A nanobody against bacterial RecX

The nanobody covered a surface of the regulatory protein RecX made up of its N-terminal segment, neighbouring helices and a loop. Aliphatic and aromatic side chains lay there among lysines and other polar residues. All structures and binding changes described here came from a computational model, and none was observed experimentally.

Target sequence: MKIMDSFSNNTKKIGPPLNMAIKYLAYQPRTVYEIQEYLKKKGISEDFIKKIIEILLEKKYLDDRYFAKFFIETKAKHKPKSKFAFRYELKKKGINPSIIDAVLTHYDDQDLALKSVRPKIKTWHRLDNKTFKKKMMNFLRYRGFNYDICLATLTHFIESRD

Starting nanobody: QVQLQESGGGLVQAGGSLRLSCAASGSISSMIVVGWYRQAPGKEREFVAAIILSWKLLYADSVKGRFTISRDNAKNTVYLQMNSLKPEDTAVYYCAVDLLGDDSGPYWGQGTQVTVSS

A model of the two together, with the target as the first chain:
Amino acid sequence: MKIMDSFSNNTKKIGPPLNMAIKYLAYQPRTVYEIQEYLKKKGISEDFIKKIIEILLEKKYLDDRYFAKFFIETKAKHKPKSKFAFRYELKKKGINPSIIDAVLTHYDDQDLALKSVRPKIKTWHRLDNKTFKKKMMNFLRYRGFNYDICLATLTHFIESRD
Amino acid sequence: QVQLQESGGGLVQAGGSLRLSCAASGSISSMIVVGWYRQAPGKEREFVAAIILSWKLLYADSVKGRFTISRDNAKNTVYLQMNSLKPEDTAVYYCAVDLLGDDSGPYWGQGTQVTVSS
């Protein structure tokens, strides 16, 4: 792995736009699509954008597979959603569907649903069962879980209420 | 220009832990890649771990799950936490950085010896 390579002579020819892209990446994780759109907005020609993307990919500064893993891991930890919802978010960021599906194979919607409601259980503890059911079903549907997963999740926590 | 100084190496028994530090001085605000390499006697220098663009962490397969790279920008220091050490981890460990807009790099430290006894 040649992570520490210095800029080549080709990078000197496109230095200022390349440095702009690197600064944009250093600020937060970005996808290939996001860098392309950023450079287009800055008026950089299509030919230069293509060369910049190739350089960033070679240096591993851009990595949509790593981005997808990082995005899902972070969201699954702090704000779990269904795999369907995660797929839509990553598609909006321009990531190839095959990459998205490969990362999502490691996740289970039932586990994600259970994790998503766990912080809310304390908030909902004192609600009657009718109100508890309504709040949980609405919350889970907003997070993109299908009906069967919502019901299974509700059943799990209803049985443990008391 | 940046100067790097590693510390924290030493002798440790297999299964033990060490924390390496790399203090950076000079023009450090543009460190876009920071990393650790190692070189055992008679072998080529090999990649250990890196932080790319403050967020992307890469590890050699041989150290995944045992080593953790981190950085403290306030102290201008890069760390390598090494757990579950093996005799095969015995080497001189070097930190290295690339700077944004500086094609004179990469910059390397002098190295620190890590020796893991069985």

Residues were numbered sequentially along each chain, without an antibody numbering scheme. Each mutation was made in the nanobody and compared with the baseline, the best design up to that point, which was initially the starting sequence.

1. G35W, in CDR1, was predicted to weaken binding. Glycine had only grazed target M4, whereas tryptophan packed against both M4 and F7. However, the pose shifted and nanobody I32 lost its contact with target Y61. Making room for the indole ring probably cost more than the added packing returned.

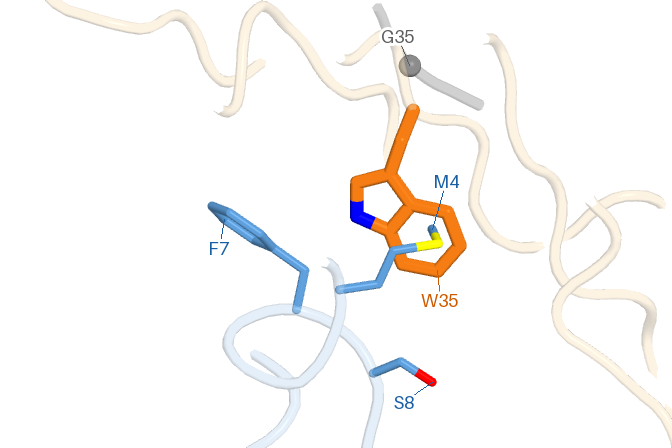
G35W beside target M4, F7 and S8, with the old side chain gray, the new one orange and target residues blue. Dashes in these pictures mark polar contacts in a single prediction; the text goes by what most predictions agree on, which may be fewer bonds.

2. The CDR2 mutant I52W ranked far lower than the baseline. Isoleucine had rested against target I3, K60 and Y61, but with tryptophan the model could not place the nanobody reliably. The space among these residues was probably too small for so large a ring.

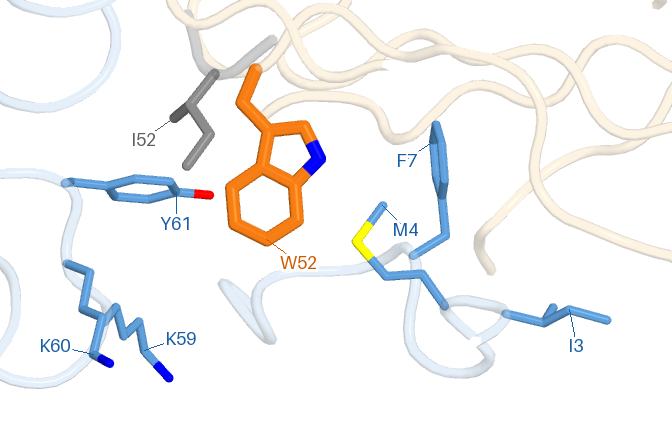
I52W with target I3, M4, F7, K59, K60 and Y61.

3. D98Q, in CDR3, was predicted to strengthen binding and became the baseline. Aspartate had lain against target M4, while glutamine merely brushed target Y61, so the contacts did not explain the gain. One possibility was that removing a charge beside the nonpolar methionine reduced the cost of shedding water.

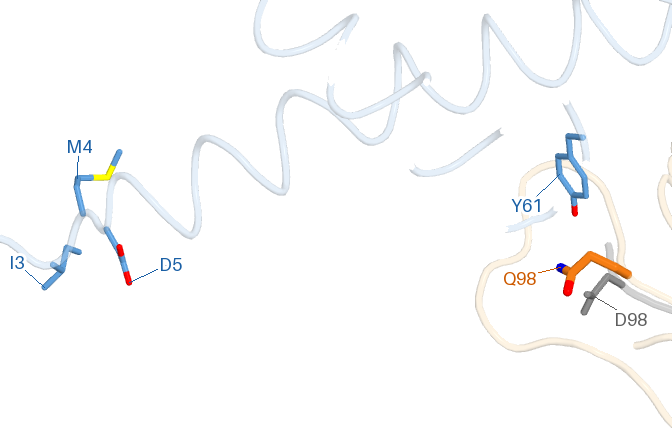
D98Q with target I3, M4, D5 and Y61.

4. L100S, also in CDR3, was expected to hurt binding considerably. Leucine had packed against I22 and K23 on a target helix, and serine kept no consistent contact. Lysine offers a hydrocarbon stem below its charged tip, so these residues could form a nonpolar patch that the short, polar serine presumably left uncovered.

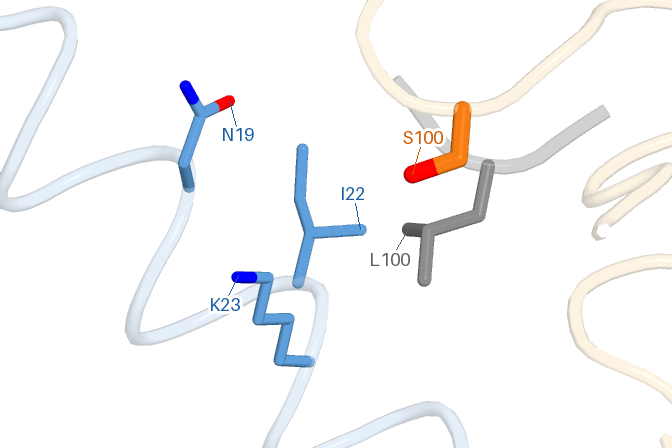
L100S with target N19, I22 and K23.

5. With L100W, the nanobody scored far below the baseline. Tryptophan touched the same target residues as leucine, I22 and K23, leaving no obvious explanation in the contacts. Taken with the serine mutant, this suggested that the site required a suitable size and shape as well as a hydrophobic group.

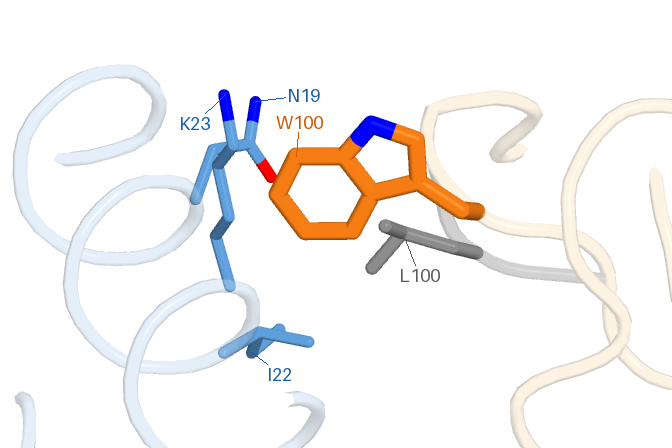
L100W with target N19, I22 and K23.

6. L53D, in CDR2, was predicted to bind much more weakly. Leucine had sat against target L25, A26 and Y61, and the aspartate mutant had no dependable pose. A carboxylate on this largely nonpolar patch would probably have given up water without finding a compensating partner.

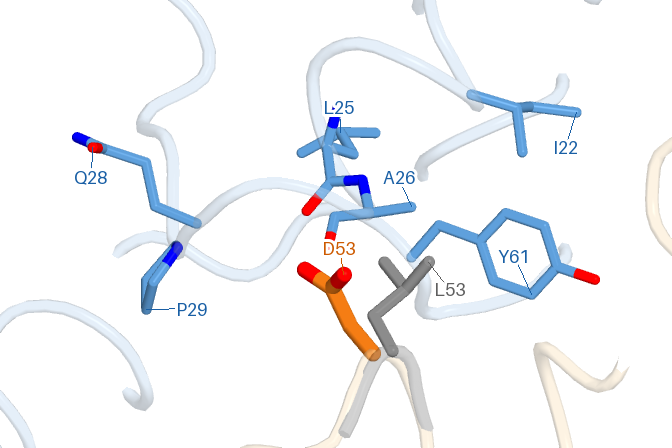
L53D overlaid on the baseline pose, with target I22, L25, A26, Q28, P29 and Y61.

7. L53K ranked far lower than the baseline. Replacing the leucine that covered target L25, A26 and Y61 again left the placement of the nanobody uncertain. Because acidic and basic residues both fared poorly, the likely problem was burying a charge of either sign.

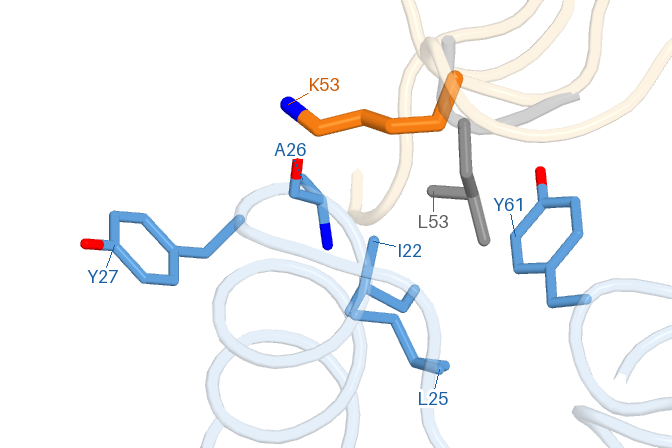
L53K overlaid on the baseline pose, with target I22, L25, A26, Y27 and Y61.

8. The mutation I52L was expected to hurt binding. In this baseline, isoleucine packed against target Y61, whereas leucine made only a glancing contact with target I3. The two side chains are isomers that branch at different carbons. Together with I52W, the result pointed to a close fit that depended on the shape of isoleucine.

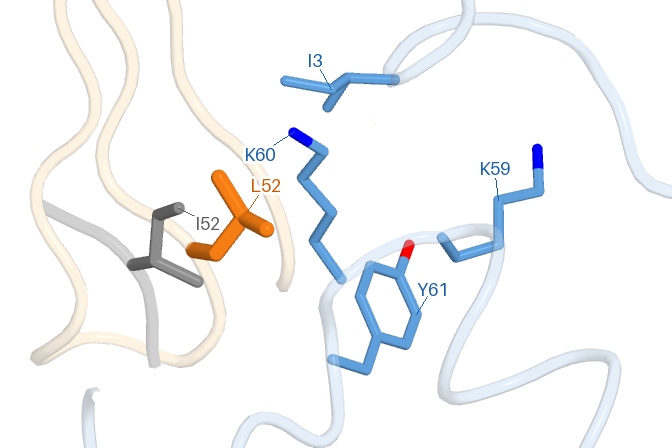
I52L with target I3, K59, K60 and Y61.

9. V33Y, in CDR1, was predicted to weaken binding sharply. Valine had lain against the ring of target Y61, and no trustworthy pose emerged for the mutant. A tyrosine may have been too bulky for the space that the compact valine occupied.

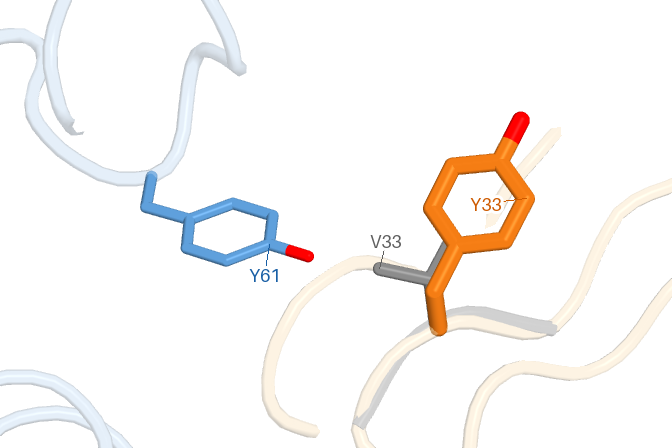
V33Y overlaid on the baseline pose, with target Y61.

10. The CDR3 mutant D102W was predicted to bind more tightly and was carried forward alongside D98Q. Aspartate had made no lasting contact. Tryptophan packed against target F7, T11, K12 and G15, and its backbone formed a hydrogen bond with target N19. Nanobody I32 also gained contact with target I22. Since glycine has no side chain, G15 plausibly left room on the helix for a broad, flat ring to extend the interface.

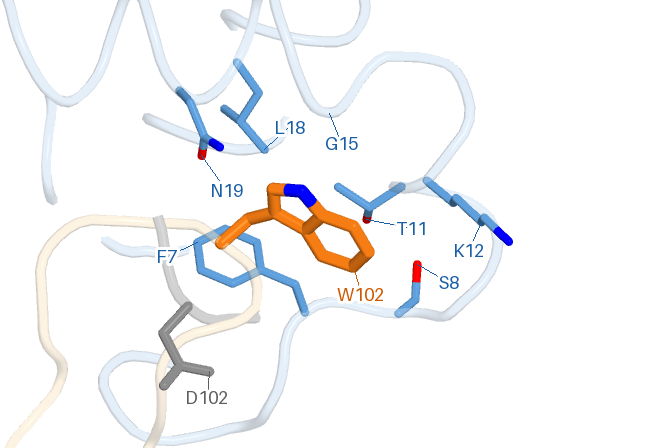
D102W, with the previous nanobody overlaid on the new pose, beside target F7, S8, T11, K12, G15, L18 and N19.

11. L58Y, in CDR2, scored above the baseline and joined D98Q and D102W. Leucine had packed against target K60. Tyrosine kept that contact, added target M1, I3 and Y66, and formed a hydrogen bond with target D63. Elsewhere, nanobody Y37 and K56 gained hydrogen bonds to the backbone of target M4 and Y61, respectively, and nanobody A50 met target I3. In exchange, K56 lost its packing and salt bridge with D63, and nanobody I32 left target I22. Tyrosine appeared to suit this mixed surface by supplying both a ring and a hydroxyl.

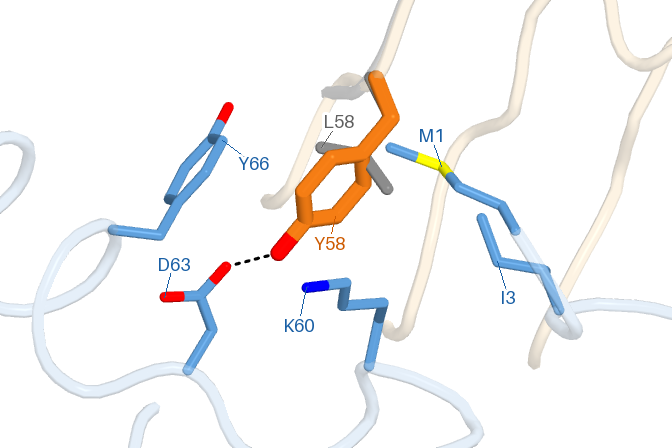
L58Y with target M1, I3, K60, D63 and Y66.

12. I32Y, in CDR1, was predicted to bind far more weakly. Isoleucine had touched target Y61, but tyrosine lay against target I22 and A26 instead. Nanobody W102 also lost its packing on target T11 and its backbone hydrogen bond to target N19. The larger side chain may therefore have disturbed the seating of CDR3.

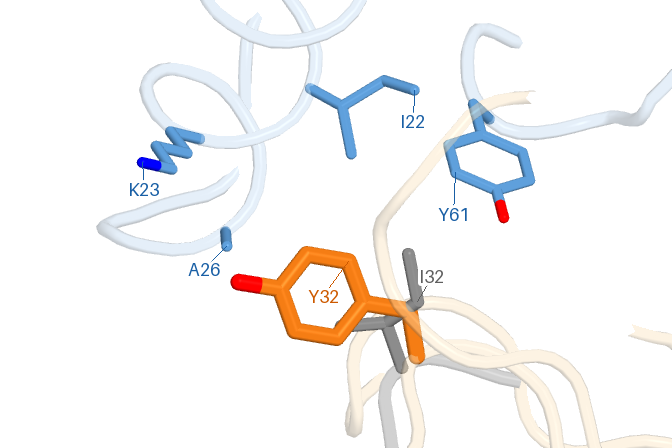
I32Y with target I22, K23, A26 and Y61.

13. V34T, in CDR1, ranked about level with the baseline and was not kept. Valine and threonine have similar shapes, and each only skimmed target M4. Nanobody L100 regained contact with target I22, with no evident benefit. Position 34 seemed too little involved for the added hydroxyl to matter.

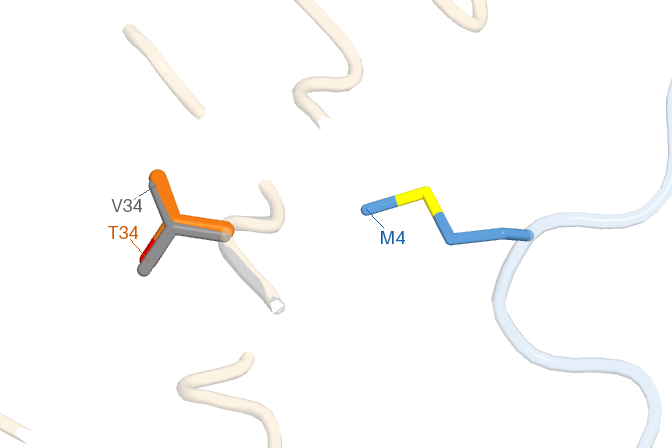
V34T with target M4.

14. Predicted binding was essentially unchanged by I32S, and the baseline stood. Serine preserved the packing against target Y61 and added a hydrogen bond to it, while nanobody Y58 lost contact with target M1. Compared with I32Y, this suggested that position 32 accepted a small polar residue more readily than a large ring.

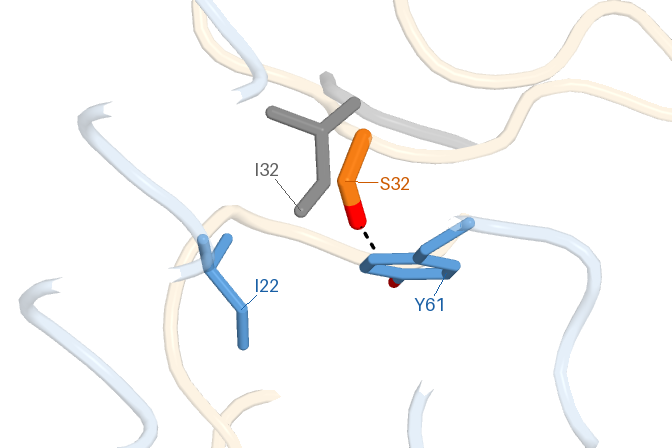
I32S with target I22 and Y61.

15. K56M, in CDR2, was expected neither to help nor to hurt appreciably, so lysine stayed. Methionine retained the packing against target Y61 and Y66 but gave up the hydrogen bonds to the backbone of target K60 and Y61. Nanobody L100 picked up target I22. Those bonds may have done little more than repay the cost of removing water from the lysine.

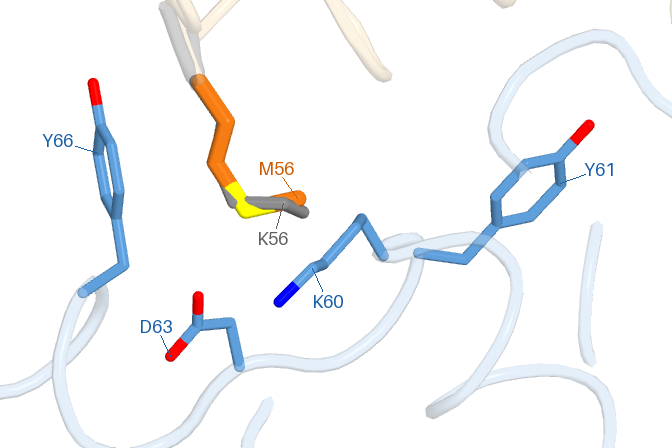
K56M with target K60, Y61, D63 and Y66.

16. L53Y scored about the same as the baseline and was not adopted. Tyrosine covered target L25, A26 and Y61, as leucine had, and added a hydrogen bond to the backbone of target I22. Nanobody L100 gained contact with I22, while nanobody K56 lost its bond to the backbone of target K60. Unlike aspartate and lysine, the uncharged ring apparently preserved the nonpolar packing that this patch required.

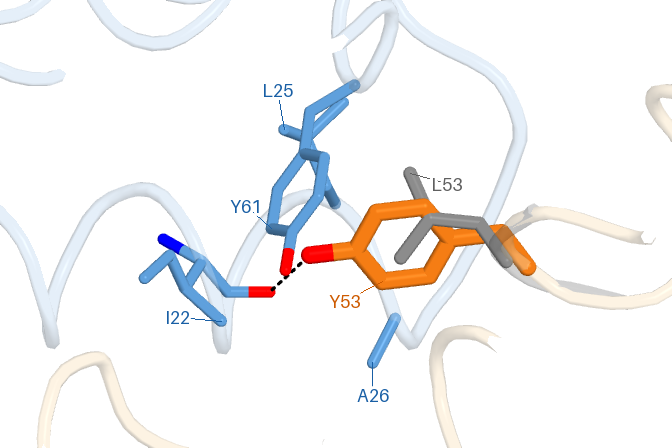
L53Y with target I22, L25, A26 and Y61.

The best design overall was mutant 11, which carried D98Q, L58Y and D102W. It ranked far higher than the starting nanobody, and its interface was predicted with confidence.

Final nanobody: QVQLQESGGGLVQAGGSLRLSCAASGSISSMIVVGWYRQAPGKEREFVAAIILSWKLYYADSVKGRFTISRDNAKNTVYLQMNSLKPEDTAVYYCAVQLLGWDSGPYWGQGTQVTVSS

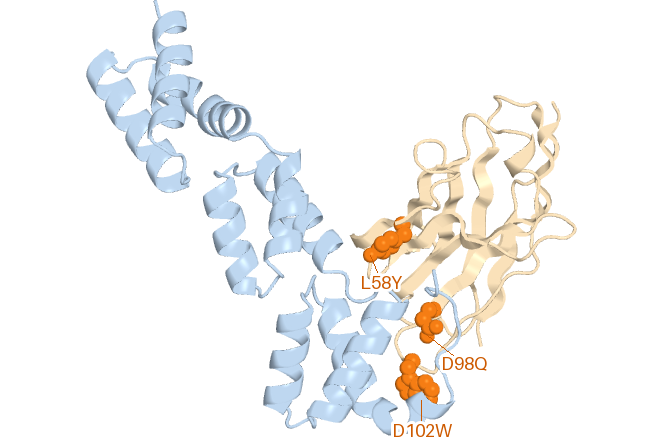
The final complex, with the target pale blue, the nanobody pale orange and the side chains that differ from the start as orange spheres.

The predictions favored a closely fitted hydrophobic centre around target Y61, with valine at nanobody position 33, isoleucine at 52, and an uncharged leucine or tyrosine at 53 that also covered target L25 and A26. Leucine was preferred at nanobody position 100, against the helix bearing target I22 and K23, and glutamine over aspartate at 98. Larger aromatic residues were favored where the surface seemed to offer room: tryptophan at 102, over target G15, and tyrosine at 58, within hydrogen-bonding reach of target D63. Nanobody W55 packed against target P29, Y66, F67 and F70, and nanobody Y37 and F47 lay against the target's N-terminal segment, although none of these was tested by mutation.

Modest changes were tolerated at nanobody positions 32, 34 and 56. The predictions argued against bulky rings at 32, 33, 35, 52 and 100, a charge at 53, serine at 100 and even the leucine isomer at 52. On this surface, added contacts seemed to help only when the existing close fit was preserved.